Student: The target is an MGMT family protein from Actinomycetaceae. Its sequence is: MRTELILRLVEQIPPGKAATYGQIARIVGTGARVVGRVMVQWGESVPWWRVVNVHGKFPKNLRSGARSHWVDEGMMMLGDGEQIDLNRCQVDDELLESNCQKIREILRKEADENGCQVFQ

The starting design, a 66-residue minibinder, is: SRELRRFLQRFKRAARYSSSPRSYLEFAARKAEEKGYSALARAIRRALAEDVEEALRWFREYLRSN

Folding the sequences together gives this model.
């Protein structure tokens, strides 16, 4: 459930906006290391280029792929496109908190539906 | 099969964010193998070896049916 919550929250980051690992962790109520592990395991299944470290960067081997997505979405960048301008592009905490609450309710309902199917 | 449905639901959602059909299907095969769905992993890899676009159509239909 926590893994899916993190992944669905990332899906809701608008194109052209980004979140940090720490921001997501705080909103979900987990650690940044947990968010990082989820992104390593499952990041290919979400818009992973919208989740960055506090400097707006990725490891060198991912930067070219991330930059391509950033350009496509009109992401504001710094350092010759080596990093996101988080001052301009960081998604608001309030939006993420609101989406997180909605996703928790959706996931709770999905679990209840599976339970109802089992009993009938 | 509940666990399988939840596993497959992730891939129903992921289709929108993949960089290519091959990458998406290779990722799905890897995750299926990791989760112990070896028959599914083999089916995806076999389909990929023949035709990527047909494999994608097959996998999308597989997802719809489960």
């Amino acid at each position: 459930m926590r893994t899916e919550l993190i992944l669905r929250l990332v899906e809701q980051i608008p194109p052209g906006k980004a979140a940090t690992y720490g921001q997501i962790a705080r909103i979900v109520g987990t650690g940044a290391r947990v968010v990082g592990r989820v992104m390593v395991q499952w990041g290919e299944s979400v818009p992973w280029w919208r989740v960055v470290n506090v400097h707006g960067k990725f490891p060198k081997n991912l930067r070219s792929g991330a930059r391509s997505h950033w350009v496509d979405e009109g992401m504001m960048m710094l350092g010759d496109g080596e990093q996101i301008d988080l001052n301009r592009c960081q998604v608001d905490d309030e939006l993420l908190e609101s989406n997180c609450q909605k996703i928790r309710e959706i996931l709770r309902k999905e679990a209840d539906e599976n339970g109802c199917q089992v009993f009938q | 099969s509940r666990e399988l449905r939840r596993f497959l639901q992730r891939f129903k959602r992921a289709a929108r964010y993949s960089s290519s059909p091959r990458s998406y299907l290779e990722f799905a095969a890897r995750k299926a193998e990791e989760k112990g769905y070896s028959a599914l992993a083999r089916a995806i890899r076999r389909a990929l070896a023949e035709d990527v676009e047909e494999a994608l159509r097959w996998f999308r239909e597989y997802l719809r049916s489960n």

Where does it sit?

Tutor: Its first two helices lie against a mostly helical target site, with charged E4, R8 and E11 beside a stretch from Q41 to R50. All structures and binding outcomes here are computed predictions rather than measurements. Each candidate makes replacements in the parent, the best binder so far.

Student: What does R13K/Y17F/F27N/K31T do?

Tutor: It brings a large predicted loss. In the parent, R13 pairs with target E11, Y17 rests against target V46 and P47, and F27 and K31 meet target W42. The candidate has no reliable pose, so the cause is unclear.

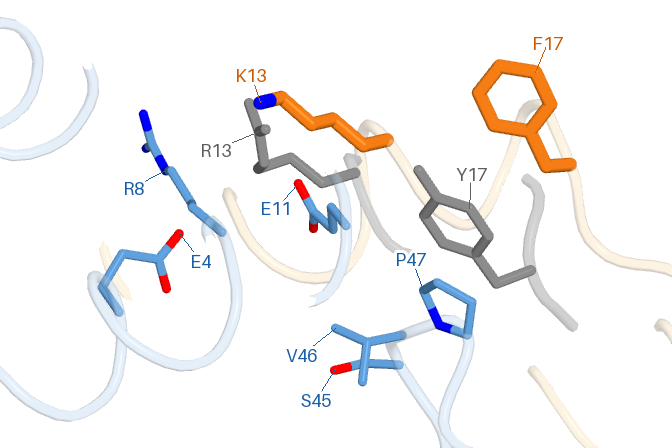
Y17F/R13K is overlaid on the parent's pose, with old side chains gray, new ones orange, and target residues including E11, V46 and P47 blue. Each close-up shows one of several predicted models, with close polar atoms joined by dashes; a bond that most other predictions lack is treated as absent in the text.

Student: And R6Y/R13N/F27V/K31H?

Tutor: Computed binding goes far down, and placement is uncertain. Asparagine cannot keep R13's salt bridge, and valine offers less surface than F27 to target W42, E44 and S45. Either could matter.

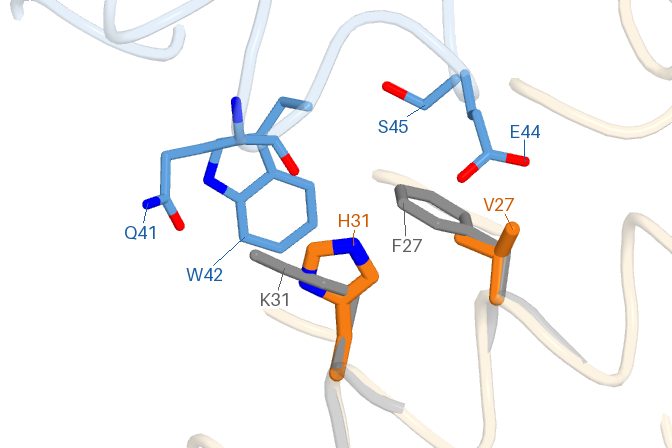
F27V/K31H is overlaid on the parent's pose near target Q41, W42, E44 and S45.

Student: What about Y17W/R60E?

Tutor: This is a better predicted binder and becomes the parent. On helix 1, W17 keeps tyrosine's contacts with target E11, V46 and P47 and adds S45 and W49. The larger ring probably explains the gain, since binder position 60, on helix 4, has no stable target contact.

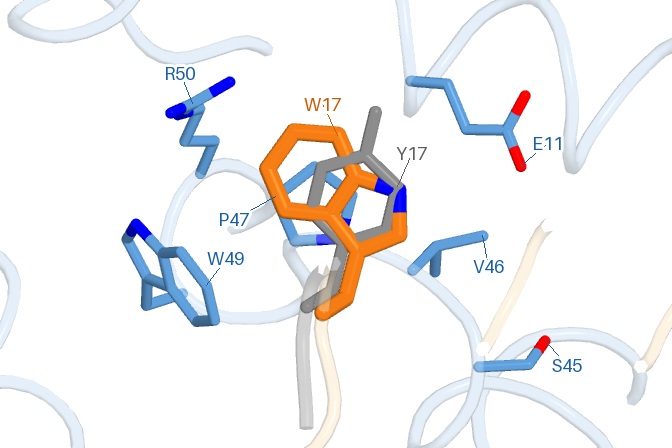
Y17W is shown with target E11, V46, P47 and W49.

Student: How does R5K/Q9I/K31A fare?

Tutor: It is predicted to bind far worse. Binder positions 5 and 9 are peripheral. A31 still meets target W42 but loses lysine's hydrogen bond to the target Q41 backbone, while binder R10 loses its bond to target S45. Those losses may be responsible.

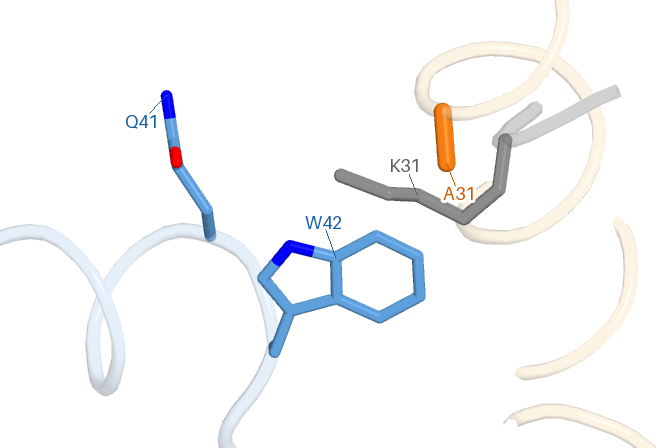
K31A is shown with target Q41 and W42.

Student: What happens with Q9N/R10F/R13S/K35F?

Tutor: It is much less likely to bind, by the model, and no dependable pose emerges. The parent's R10 forms salt bridges with target E4 and E11, and its R13 with E11. Neutral replacements plausibly leave those acids without partners.

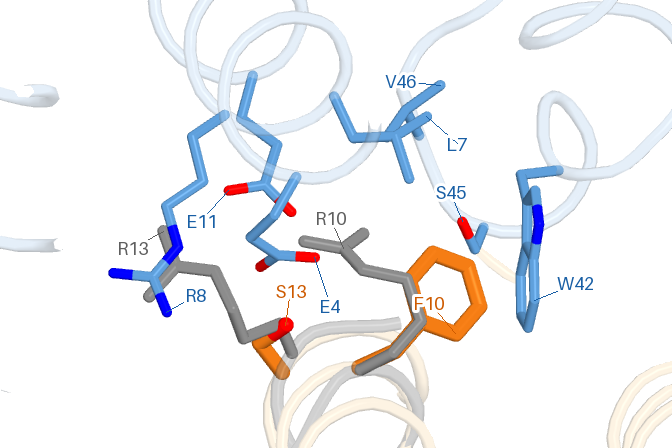
R10F/R13S is overlaid on the parent's pose near target E4, E11 and W42.

Student: And R2V/R13P/R30V?

Tutor: The predicted loss is large, with no trustworthy pose. The binder gives up arginines that meet target N114, E11 and E44, respectively, and proline may also distort helix 1.

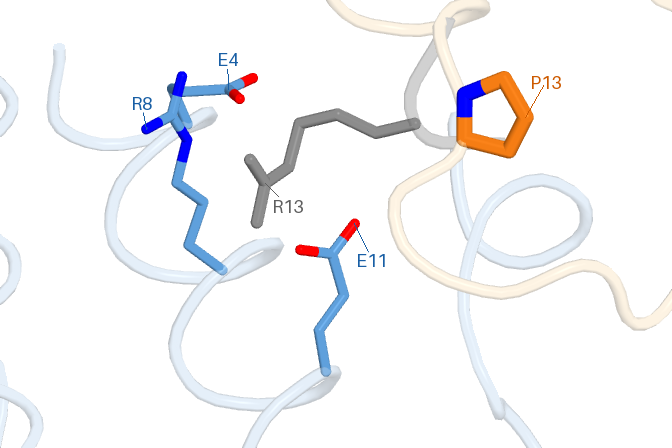
R13P is overlaid on the parent's pose near target E4, R8 and E11.

Student: What of Q9H/R10F/A14G/R30Y?

Tutor: Computed binding drops sharply. Its placement is unresolved, but aromatic rings cannot reproduce the salt bridges of binder R10 and R30. Glycine also removes the methyl group lying against target S45 and may loosen the helix.

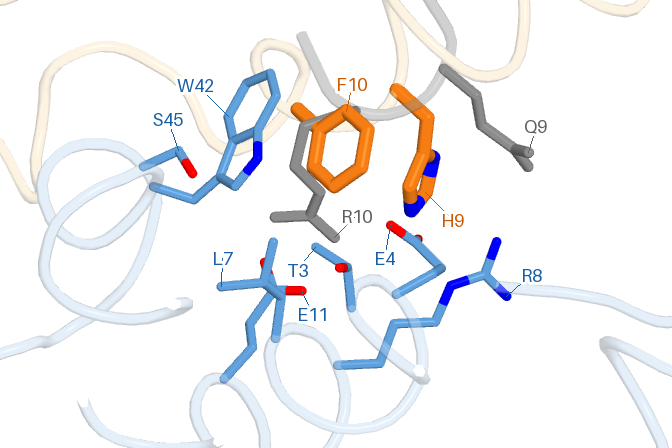
R10F/Q9H is shown with target E4, R8, E11 and W42.

Student: How about R10A/F27Y?

Tutor: It is a far poorer predicted binder, without a settled pose. Alanine lacks R10's charge and its reach to target L7, W42 and S45. That seems the likelier cause, though F27Y could contribute.

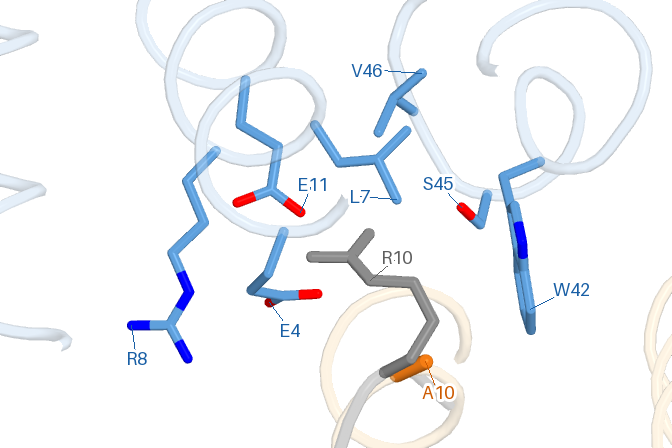
R10A is overlaid on the parent's pose near target E4, L7, E11 and S45.

Student: And R5N/F11Y/R30Y?

Tutor: It is predicted to bind much worse and cannot be placed reliably. F11Y adds a hydroxyl to a ring that meets target W42 in the parent, and R30Y removes the charge paired with target E44. Either might be costly.

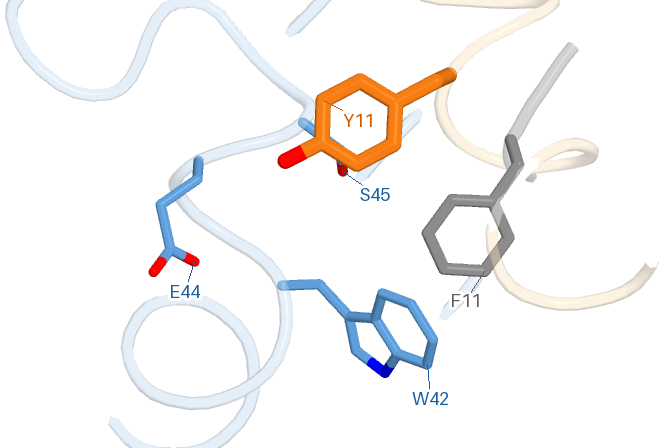
F11Y is shown with target W42, E44 and S45.

Student: What does R6F/S18H/K35L do?

Tutor: Computed binding goes up, making this the parent. Binder positions 6 and 18 previously lack stable contacts. Now F6 lies against target T3, E4 and W42, and H18, in a loop, hydrogen-bonds to the target E44 backbone. On helix 2, L35 settles against target W42, which lysine only grazes, although binder F7 and F27 lose contact with that ring. Any of the replacements could be helping.

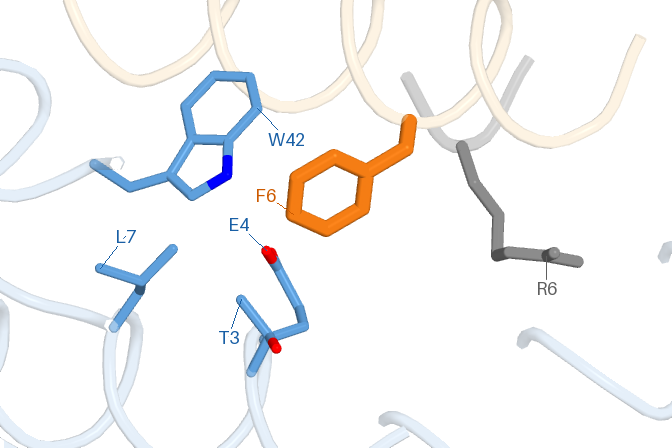
R6F is shown with target T3, E4, L7 and W42.

Student: What about F6R/W17Y/K31Q?

Tutor: That gives a large predicted loss. R6 loses phenylalanine's packing, Y17 trades target E11 for S45, and Q31 keeps the bond to target Q41 but leaves W42. Binder R10 also loses a hydrogen bond to target S45. The damage may be cumulative.

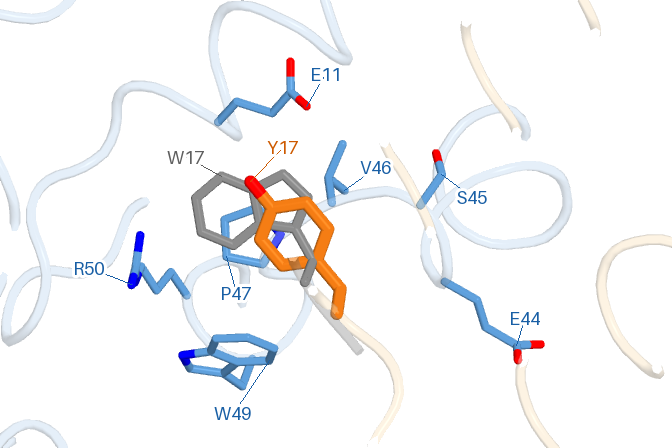
W17Y is shown with target E11, S45, P47 and W49.

Student: And R10Y/R30K/L35W?

Tutor: By the model, it is far less likely to bind, and its pose is uncertain. K30 stays positive, but Y10 cannot form arginine's salt bridges, and W35 might crowd target W42.

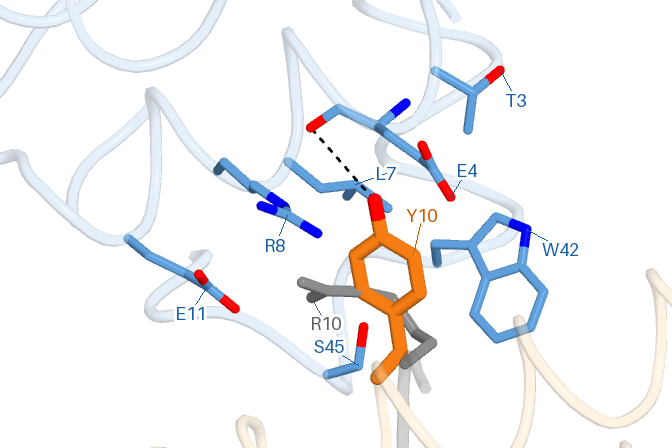
R10Y is shown with target E4, L7, E11 and W42.

Student: How does R10Y/W17I/L35Y compare?

Tutor: Computed binding falls steeply. Y10 hydrogen-bonds to the target backbone at W42 and S45 but lacks arginine's salt bridges. Y35 still meets target W42, while I17 retains only target V46 and binder H18 loses its backbone bond. The new contacts, including binder R13 pairing with target E4, apparently cannot compensate.

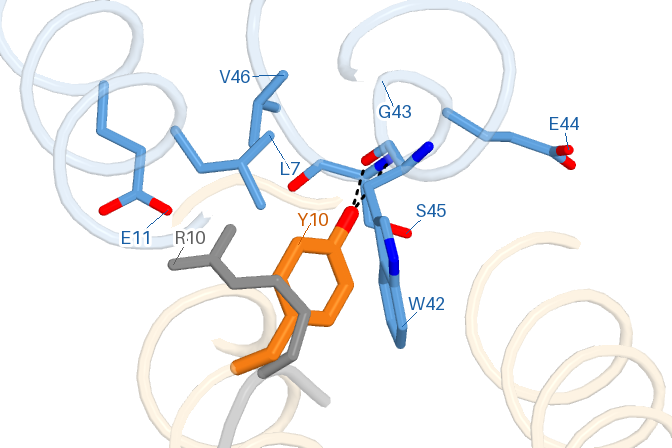
R10Y is shown with target L7, W42, S45 and V46.

Student: What happens with F6R/W17Y/H18F?

Tutor: It is a much poorer predicted binder. R6 finds no lasting contact, Y17 misses target W49, and F18 rests on target E44 and S45 without histidine's hydrogen bond. Binder R10 again loses a bond to target S45. Both packing and polar losses probably matter.

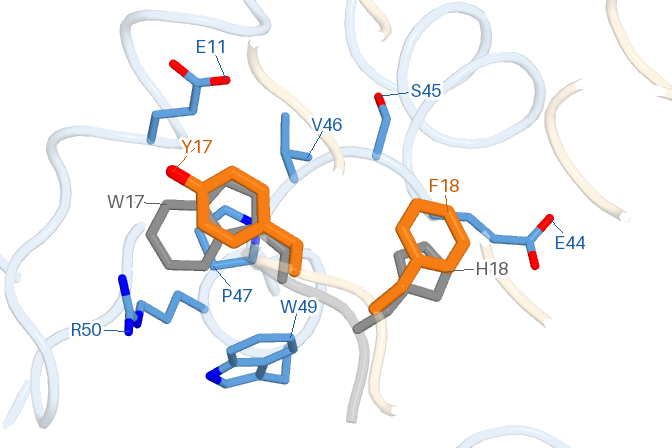
W17Y/H18F is shown with target E44, S45, P47 and W49.

Student: And L4F/F6R/Q9I/A55G?

Tutor: It yields a predicted gain and becomes the parent. Here R6 keeps contact with target T3 and W42 and forms a salt bridge with E4, while binder F7 returns to W42, though binder R10 loses its bond to the target S45 backbone. I9 only brushes the target, and F4 and G55 make no stable contact with it. The salt bridge may help, but the contacts don't explain why R6 engages here and not in earlier candidates.

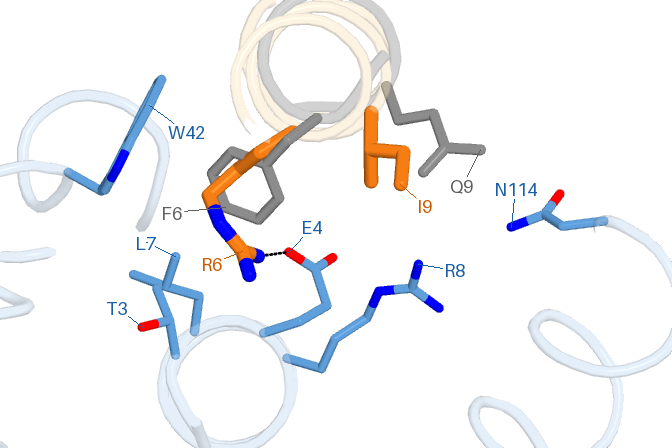
F6R/Q9I is shown with target T3, E4, R8 and W42.

Student: What of F7V/R10Y/F27Y?

Tutor: It is predicted to bind far worse. V7 still touches target W42, Y27 hydrogen-bonds to target S45, and binder R13 gains contacts. However, R10's salt bridges disappear, and binder R6 and F11 leave target W42, which plausibly outweighs the additions.

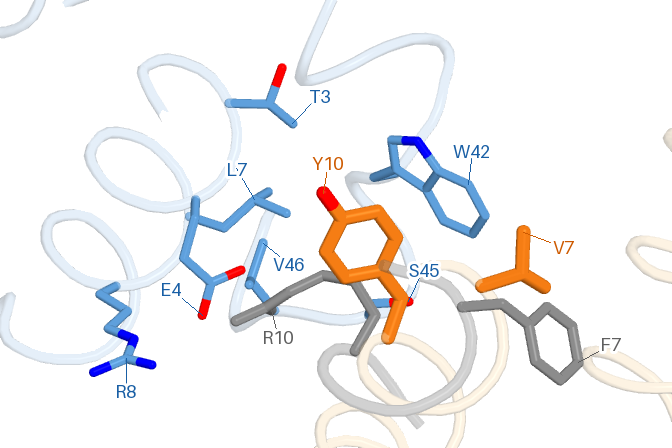
R10Y/F7V is shown with target E4, L7, W42 and S45.

Student: How about R5N/A14S?

Tutor: Computed binding is essentially unchanged, so the parent stays. S14 sits against target S45 as alanine does, suggesting that either small side chain fits. N5 loses a glancing contact with target N114, and binder F11 leaves target W42, with little net effect.

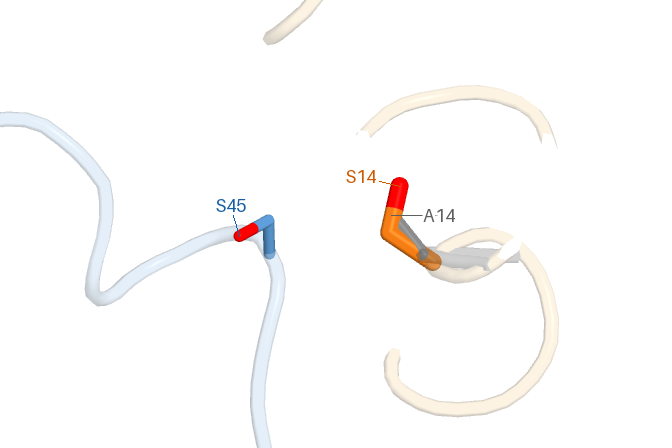
A14S is shown with target S45.

Student: Which design is best overall?

Tutor: The one carrying L4F/Q9I/Y17W/S18H/K35L/A55G/R60E, with position 6 back to arginine. It is a far better predicted binder than the start, and its interface is modelled with confidence. Its sequence is: SREFRRFLIRFKRAARWHSSPRSYLEFAARKAEELGYSALARAIRRALAEDVEEGLRWFEEYLRSN

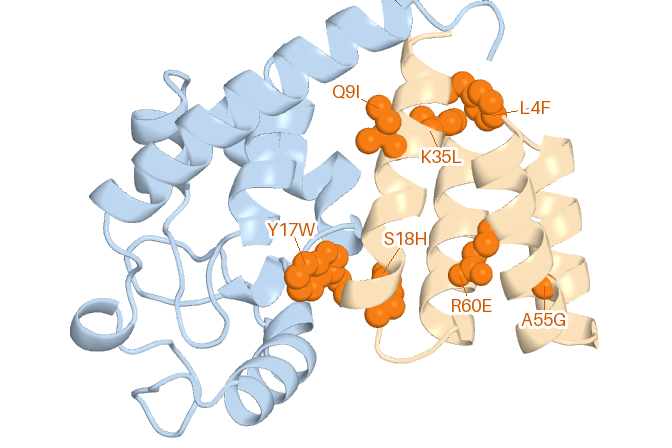
The final complex shows the target in pale blue and the binder in pale orange, with side chains that differ from the start as orange spheres.

Student: What does this target want from a binder?

Tutor: The predictions favor positive side chains facing the target's acids: binder R10 at E4 and E11, R13 at E11, and R30 at E44. Binder position 6 can use arginine or phenylalanine, depending on the other replacements. Around target W42 they favor hydrophobic packing from binder F7, F11 and L35, with K31 also reaching the target Q41 backbone and F27 covering target E44 and S45. They also favor a broad tryptophan at binder position 17 against target V46, P47 and W49, a hydrogen-bond donor at 18, and a small residue at 14.

They argue against neutralizing binder R10, shrinking W17, or replacing R13, F27, R30 or K31. Every such candidate shows a large predicted loss, although each carries other replacements too, so no single position's contribution is isolated.